The target is an LTD domain-containing protein from the Bacteroidota/Chlorobiota group.

Target sequence: MKRLTLLLFLLFLISSCSKDDNNTNEGRGLIINEFLASNDYCCTDESGDYDDWVELYNDSNESIDLGGMYFTDTPGDDNPYLIPDTNPSESTISPGGYLILWCDDDQEQGVLHLSKKLKASGESIILIDKDGTTVIDSLTFSSQTTDISMGRNTEDLDEWIFFETPTPGSSNNK

Starting minibinder: DEELLEILREGVDNVIEKMIEAAENGDAEELERYYENGMELIRAAPDSEDIRELAEMLRGIYERLMERVREMQ

Computed backbone of the complex, before any changes:
Amino acid sequence: MKRLTLLLFLLFLISSCSKDDNNTNEGRGLIINEFLASNDYCCTDESGDYDDWVELYNDSNESIDLGGMYFTDTPGDDNPYLIPDTNPSESTISPGGYLILWCDDDQEQGVLHLSKKLKASGESIILIDKDGTTVIDSLTFSSQTTDISMGRNTEDLDEWIFFETPTPGSSNNK
Amino acid sequence: DEELLEILREGVDNVIEKMIEAAENGDAEELERYYENGMELIRAAPDSEDIRELAEMLRGIYERLMERVREMQ
């Protein structure tokens, strides 16, 4: 009895020790959370314009500056769009925070306004790290409906679903 | 889903072109990077038999290209 119990205890401990995973505080890191590829009435940027947008979510314990990262709609793109690093106060996402990239081809409005637009018939969204090569997050989507966003399901982050009430700047389904 | 698969295949074809270019240059690191980029796109798609076949095809191309690159070195 005691020797069998001790053996089971040792097997349990050995199994537990084989899982030295220190990712308890990192979450998924920086992810694409929601996007709107056609915007007639949903929501506006700071200038009152109805533009395409991509929402990022910082699922980590550290602030992340998007400046110097890259954005592209084309897999294998060897010249992706560089997000300017000239205004870190605007391009930094705090832990658990959200940030909107306006895909409006209007870079003069600021560092969060990209020289890209989203194609409502479908394409990819690809975020690349500052090294210019490592993909941080990506998705491929098909036909989108005006003013209906697509975003991660808060109950299953690997699932993308439609939101009739887009939630730019906050958690999906809220 | 057929639209999504078609769009994804076009993206993967672009990645394959870059993998071939990297292999022709003998650049194993760049070949692996493009392969990983293509696999990230495929993994982000909803699971299906067609998606799994696309992944197997991409892996097969990568393995053949990497074999040739290693023979050049």
């Amino acid at each position: 009895m005691k020797r069998l119990t001790l053996l089971l205890f040792l097997l349990f401990l050995i199994s537990s020790c084989s899982k030295d995973d220190n990712n308890t505080n990192e979450g998924r890191g920086l992810i694409i959370n929601e996007f709107l590829a056609s915007n007639d009435y949903c929501c506006t940027d700071e200038s009152g314009d109805y533009d395409d947008w991509v929402e990022l979510y910082n699922d980590s314990n550290e602030s992340i500056d998007l400046g110097g990262m890259y954005f592209t709609d084309t897999p294998g793109d060897d010249n992706p769009y560089l997000i300017p690093d000239t205004n870190p106060s605007e391009s930094t996402i705090s832990p658990g925070g959200y940030l909107i990239l306006w895909c409006d081809d209007d870079q003069e409005q600021g560092v969060l306004h990209l020289s890209k637009k989203l194609k409502a018939s479908g394409e990819s969204i690809i975020l690349i790290d500052k090294d210019g090569t490592t993909v941080i997050d990506s998705l491929t989507f098909s036909s989108q409906t005006t003013d209906i966003s697509m975003g991660r399901n808060t109950e299953d982050l690997d699932e993308w679903i439609f939101f009739e009430t887009p939630t730019p700047g906050s958690s999906n389904n809220k | 889903d057929e639209e999504l698969l078609e769009i994804l295949r076009e993206g993967v074809d672009n990645v394959i072109e870059k993998m071939i270019e990297a292999a022709e240059n003998g650049d194993a690191e760049e070949l692996e990077r493009y392969y990983e980029n293509g696999m990230e796109l495929i993994r982000a798609a909803p699971d299906s038999e067609d998606i799994r076949e696309l992944a197997e095809m991409l892996r097969g191309i990568y393995e053949r290209l990497m074999e040739r690159v290693r023979e050049m070195q």

Every structure and every change in binding described here is a prediction, not a measurement.

True or false: would L8Y cost the binder some of its binding to the target?

True, predicted binding falls far below that of the starting design, which is the reference until a variant beats it. Leu8, in the binder's first helix, rests against Thr140 on a target strand. With tyrosine there, the binder cannot be placed reliably, which suggests that the larger, stiffer ring does not fit.

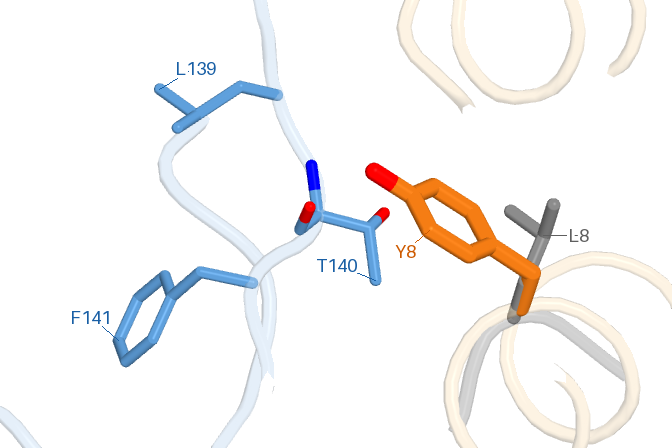
L8Y overlaid on the reference pose, with the old side chain gray, the new one orange and target Leu139, Thr140 and Phe141 blue. Dashes in these pictures mark polar contacts in a single prediction; the discussion ignores those that don't recur across predictions.

Can you predict the outcome of Y34P on complex formation?

Complex formation is predicted to be strongly disfavored. Tyr34, in the binder's second helix, lies against Gly76 in a target loop, and the proline variant has no dependable docking position. Proline removes the aromatic ring and also the backbone NH that a helix uses for hydrogen bonding, so either loss could be responsible.

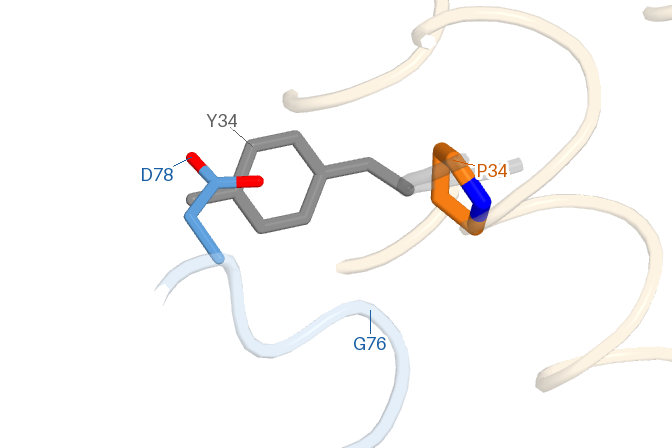
Y34P in close-up beside target Gly76 and Asp78.

How is binding affected by N37K?

Very negatively, according to the prediction. Asn37, in the binder's second helix, touches target Val135, while the lysine variant yields no trustworthy complex. A long, charged side chain may be hard to accommodate next to a nonpolar valine, where it would have to shed some of its surrounding water.

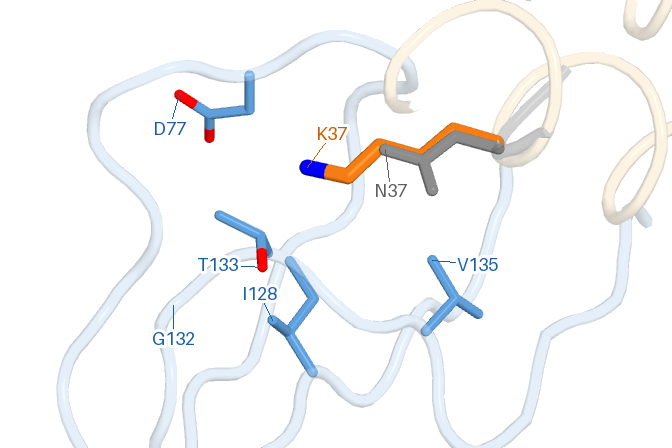
N37K overlaid on the reference pose, near target Asp77, Ile128, Thr133 and Val135.

Does R33M compromise recognition of the target?

Yes, recognition is expected to suffer badly. Arg33 reaches from the binder's second helix to Thr133 in a target loop, and with methionine the binding arrangement becomes uncertain. Methionine is also long and flexible, so arginine's extra reach or its charged tip may be what matters.

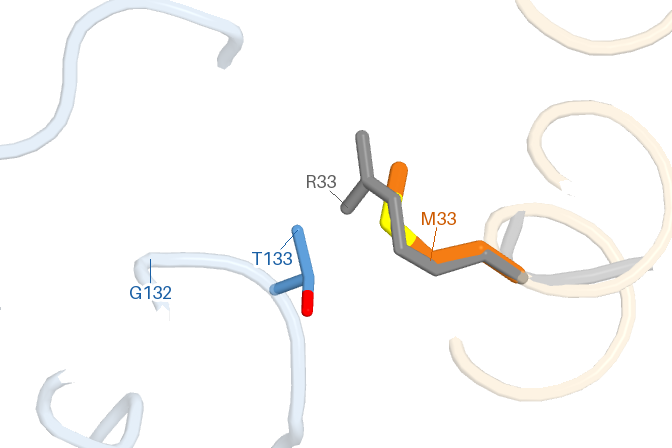
R33M superimposed on the reference pose, with target Gly132 and Thr133.

True or false: would Y34L weaken the binder's hold on the target?

True, the predicted loss is large. Where binder Tyr34 covers target Gly76, leucine leaves no reliable interface to inspect. Leucine is comfortable in a helix, so its failure alongside proline points to the missing tyrosine itself. Glycine has no side chain, and a flat ring can lie closely against its exposed backbone.

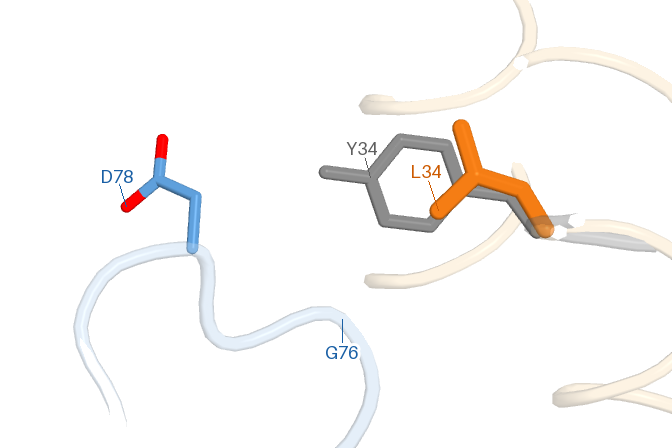
Y34L overlaid on the reference pose, next to target Gly76 and Asp78.

What outcome would you predict for L41I on complex formation?

Complex formation is predicted to be favored, and this variant becomes the reference. In the binder's second helix, Ile41 meets target Pro75 and Ile126 just as Leu41 does, but it branches closer to the backbone and may fit this nonpolar patch better.

Nearby contacts also adjust. Binder Asn14 gains a hydrogen bond to the backbone of target Pro75, and binder Glu40 comes against target Val135, while binder Lys18 loses touch with target Gly76. The benefit may lie partly in this resettling.

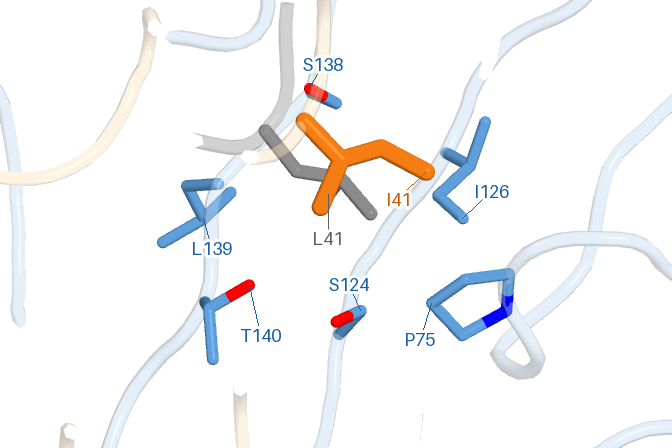
L41I in close-up among target Pro75, Ser124, Ile126, Ser138 and Thr140.

How does binding respond to R33A?

Negatively, with a steep predicted drop. Alanine is probably too short to reproduce the contact between binder Arg33 and target Thr133, and the variant has no well-defined bound position. With both a long and a short nonpolar replacement faring badly, the position seems to need something particular to arginine, though its contact does not reveal what.

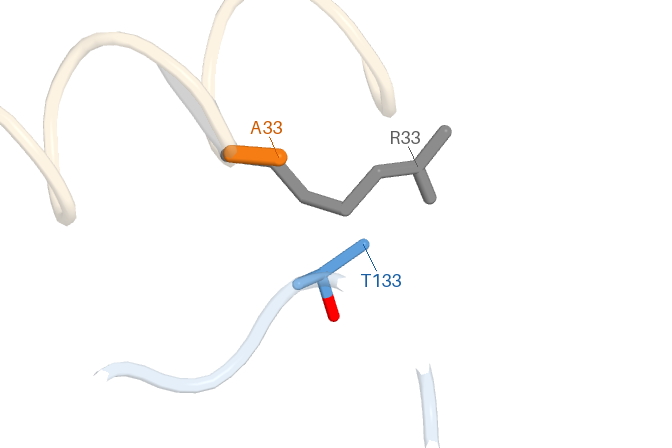
R33A superimposed on the reference pose, beside target Thr133.

Does K18Y compromise recognition of the target?

Yes, predicted recognition is severely compromised. Lys18, in the binder's first helix, forms a salt bridge with Asp78 in a target loop. No convincing complex emerges with tyrosine, plausibly because it removes the positive charge and puts a bulky ring where a flexible chain had been.

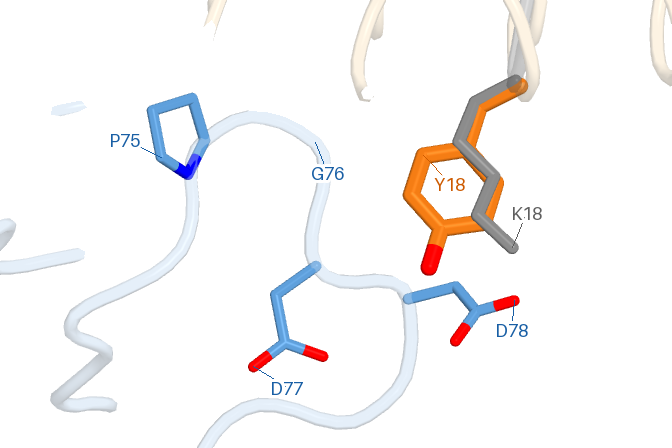
K18Y overlaid on the reference pose, along the target loop from Pro75 to Asp78.

True or false: would L4Q cost the binder some binding?

False, binding is predicted to stay about the same, and the reference keeps its leucine. Leu4, near the start of the binder's first helix, touches target Thr140 and Phe141. Glutamine gives up Phe141 but stays against Thr140 and hydrogen bonds to its backbone. The new polar interaction may make up for the lost nonpolar one.

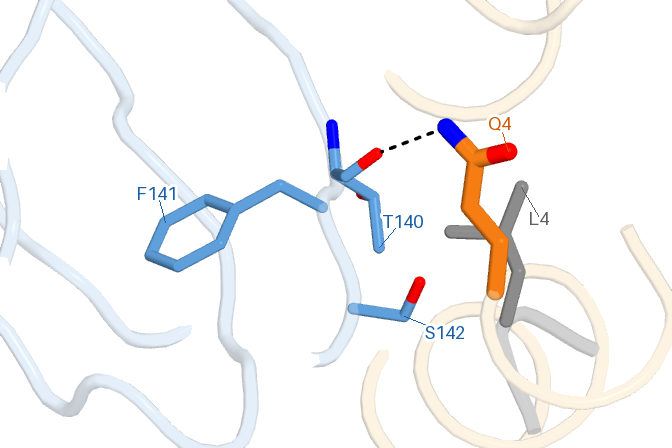
L4Q in close-up with target Thr140, Phe141 and Ser142.

Can you predict what V15Y does to complex formation?

Complex formation is predicted to be disfavored. Val15, in the binder's first helix, sits against target Pro75, and tyrosine extends that contact to Gly76. However, binder Tyr34 loses its own contact with that glycine, and binder Glu40 ends up near target Asp137, another negative charge. The ring appears to gain its extra surface by unsettling the rest of the interface.

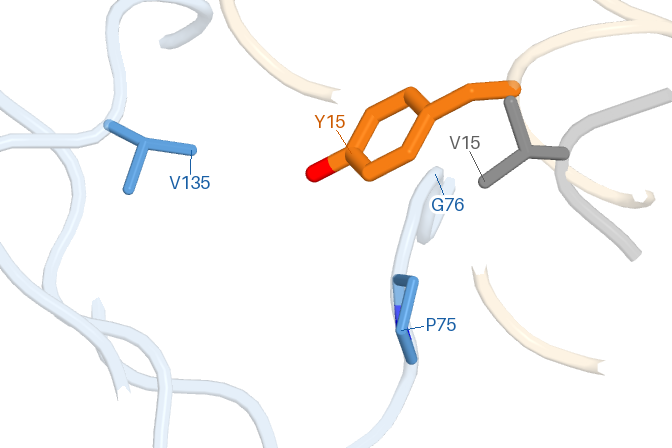
V15Y in close-up with target Pro75, Gly76 and Val135.

How is binding affected by E40H?

Positively, in the prediction, so E40H joins L41I in the reference. Glu40, in the binder's second helix, touches target Val135. Histidine keeps that contact, adds one with target Asp137 and hydrogen bonds to target Ser138.

The previous round shows that the glutamate can come close to the like-charged Asp137. A mostly neutral ring that can donate or accept hydrogen bonds probably suits this acidic strand better, although removing the charge and adding the contacts cannot be credited separately.

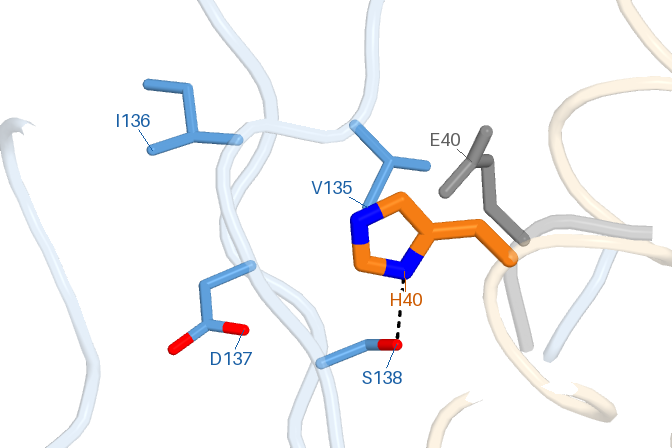
E40H in close-up along target Val135, Ile136, Asp137 and Ser138.

Does I7N compromise recognition of the target?

Yes, recognition is computed to be far poorer. Ile7, in the binder's first helix, nestles among target Gly122, Glu123, Thr140 and Ser142. Asparagine exchanges all of that for a hydrogen bond to the backbone of target Phe141. A hydrogen bond that the reference makes from binder Asn37 to the backbone of target Thr133 also disappears. The new polar link seems a poor trade for a side chain that spans neighboring stretches of the target.

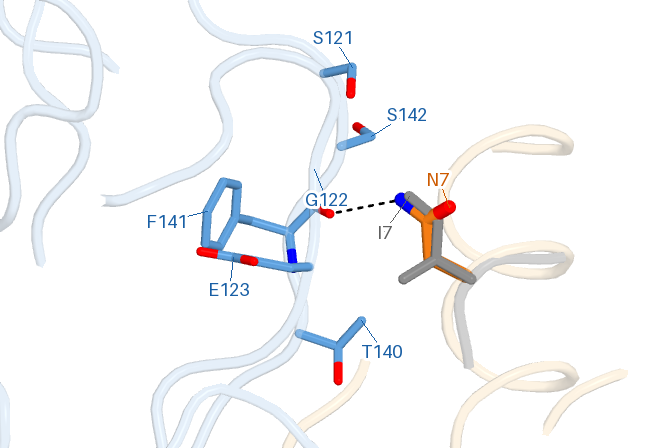
I7N in close-up among target Gly122, Glu123, Thr140, Phe141 and Ser142.

True or false: would L4Y take away some of the binding?

False, predicted binding is retained at about the same level, and the reference stands. Tyrosine meets target Thr140 and Phe141 as binder Leu4 does, while binder Asn37 loses its hydrogen bond to target Thr133 at no evident net cost. Since leucine, glutamine and tyrosine all serve, this spot near the helix end probably has room to spare.

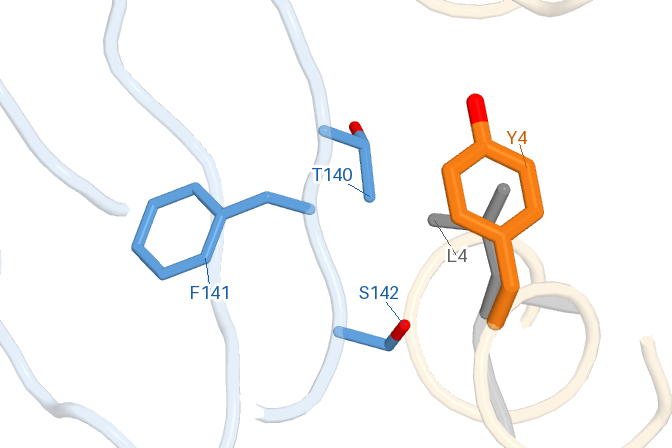
L4Y in close-up beside target Thr140, Phe141 and Ser142.

What would you predict for complex formation with I7H?

It is predicted to be heavily disfavored. The fit of binder Ile7 against target Gly122, Glu123, Thr140 and Ser142 gives way to a complex too uncertain to interpret. Histidine and asparagine differ in shape but are both polar, which suggests that this site prefers a branched hydrocarbon. Even polar target residues offer carbon surfaces for such a side chain to lean on.

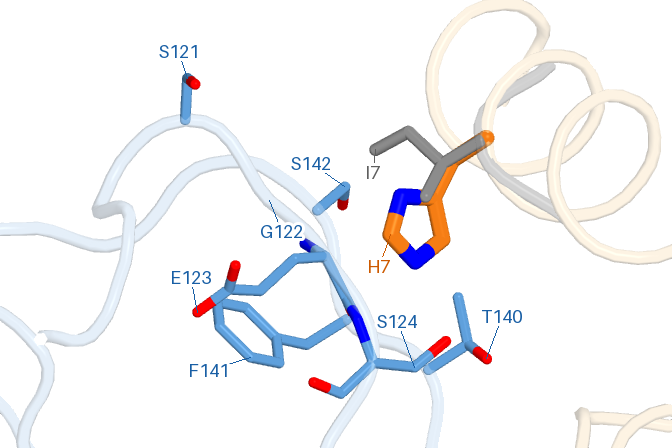
I7H overlaid on the reference pose, amid target Gly122, Glu123, Thr140 and Ser142.

How does N37M affect binding?

Positively: predicted binding improves, and the substitution is carried forward with L41I and E40H. Binder Asn37 touches target Val135 and hydrogen bonds to the backbone of target Thr133. Methionine gives up the bond, keeps Val135 and reaches target Pro75. Bridging these nonpolar residues appears to be worth more than the bond. Lysine, tried on the starting design, has similar reach, so being uncharged probably matters as well as length.

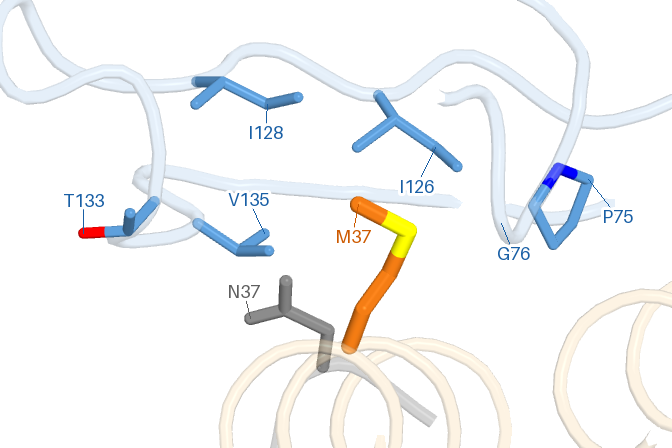
N37M in close-up among target Pro75, Ile126, Ile128, Thr133 and Val135.

Does M37D compromise recognition of the target?

Yes, recognition is predicted to weaken, so methionine stays. Aspartate touches target Gly76 in place of Pro75 and Val135. Elsewhere, binder Tyr34 gains a hydrogen bond to target Asp78, while binder Lys18 loses the Gly76 contact that it has regained in the current reference. A short, charged side chain seems ill suited to this nonpolar patch, and the added bond does not compensate.

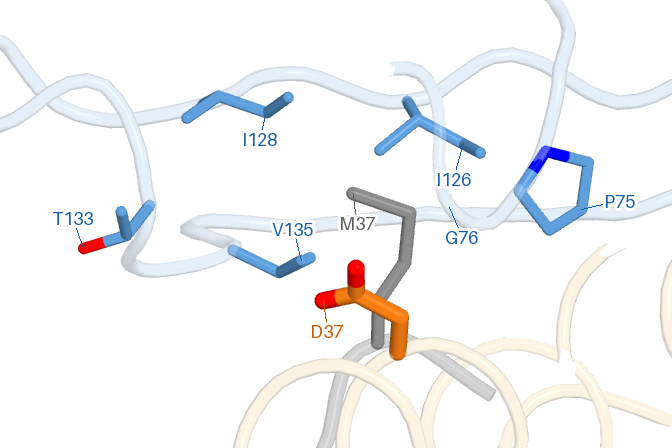
M37D in close-up with target Pro75, Gly76, Thr133 and Val135.

True or false: would K18H cost the binder some of its binding?

True, predicted binding declines, and the reference keeps lysine. Binder Lys18 lies against target Gly76 and forms a salt bridge with target Asp78. Histidine still touches Asp78, but without the salt bridge or the glycine contact. The binder also shifts on the target, and its Met37 comes against Gly76. Taken with the tyrosine result, this suggests a need for a positive charge on a long chain, which the shorter, mostly neutral histidine lacks.

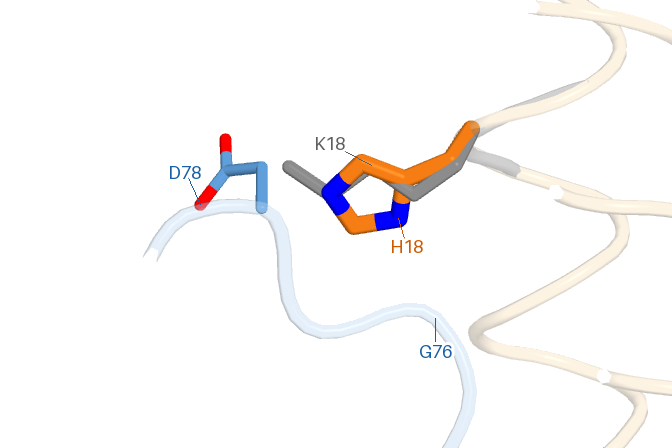
K18H with the reference binder overlaid on the new pose, beside target Gly76 and Asp78.

Which design comes out best overall?

The variant combining L41I, E40H and N37M ranks highest. Its predicted binding is far better than the starting design's, and its interface is modelled with confidence. All three substitutions lie in the second helix.

Final minibinder: DEELLEILREGVDNVIEKMIEAAENGDAEELERYYEMGMHIIRAAPDSEDIRELAEMLRGIYERLMERVREMQ

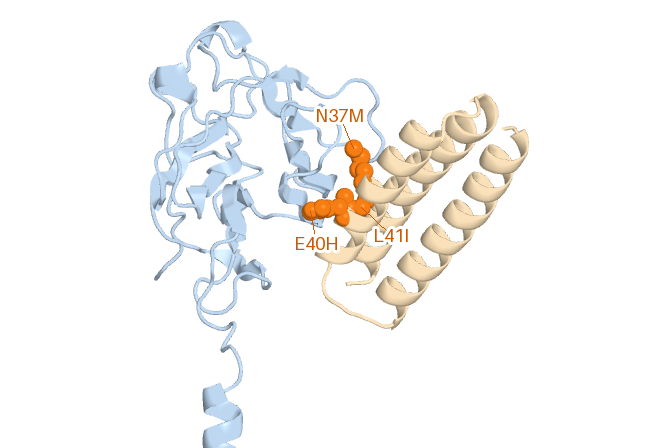
The whole final complex, with the target pale blue, the binder pale orange and the side chains changed by N37M, E40H and L41I as orange spheres.

So what does this target want from a binder?

The predictions favor nonpolar side chains of the right shape over the target's Pro75, Ile126 and Val135. On the binder, that means isoleucine at position 41, methionine at 37 and a compact valine at 15. Along the target strand bearing Thr140, they favor the aliphatic Ile7 and Leu8 of the binder, whereas position 4 accepts aliphatic, polar and aromatic residues about equally.

Around those contacts, the predictions favor matched polar chemistry: binder Lys18 paired with target Asp78, and binder His40 beside target Asp137 and bonded to Ser138. They also favor keeping binder Tyr34 over target Gly76 and binder Arg33 against target Thr133. Binder Glu3 and Asn14 hydrogen bond to target Ser143 and the Pro75 backbone, respectively, but no round tests their importance.

The binder changes they count against are tyrosine at 8 or 15, polar residues at 7, a charge of either sign at 37, an acid at 40, and the loss of Lys18, Arg33 or Tyr34. A new hydrogen bond does not by itself improve predicted binding: the variants that benefit from one also keep the existing packing at the substituted position.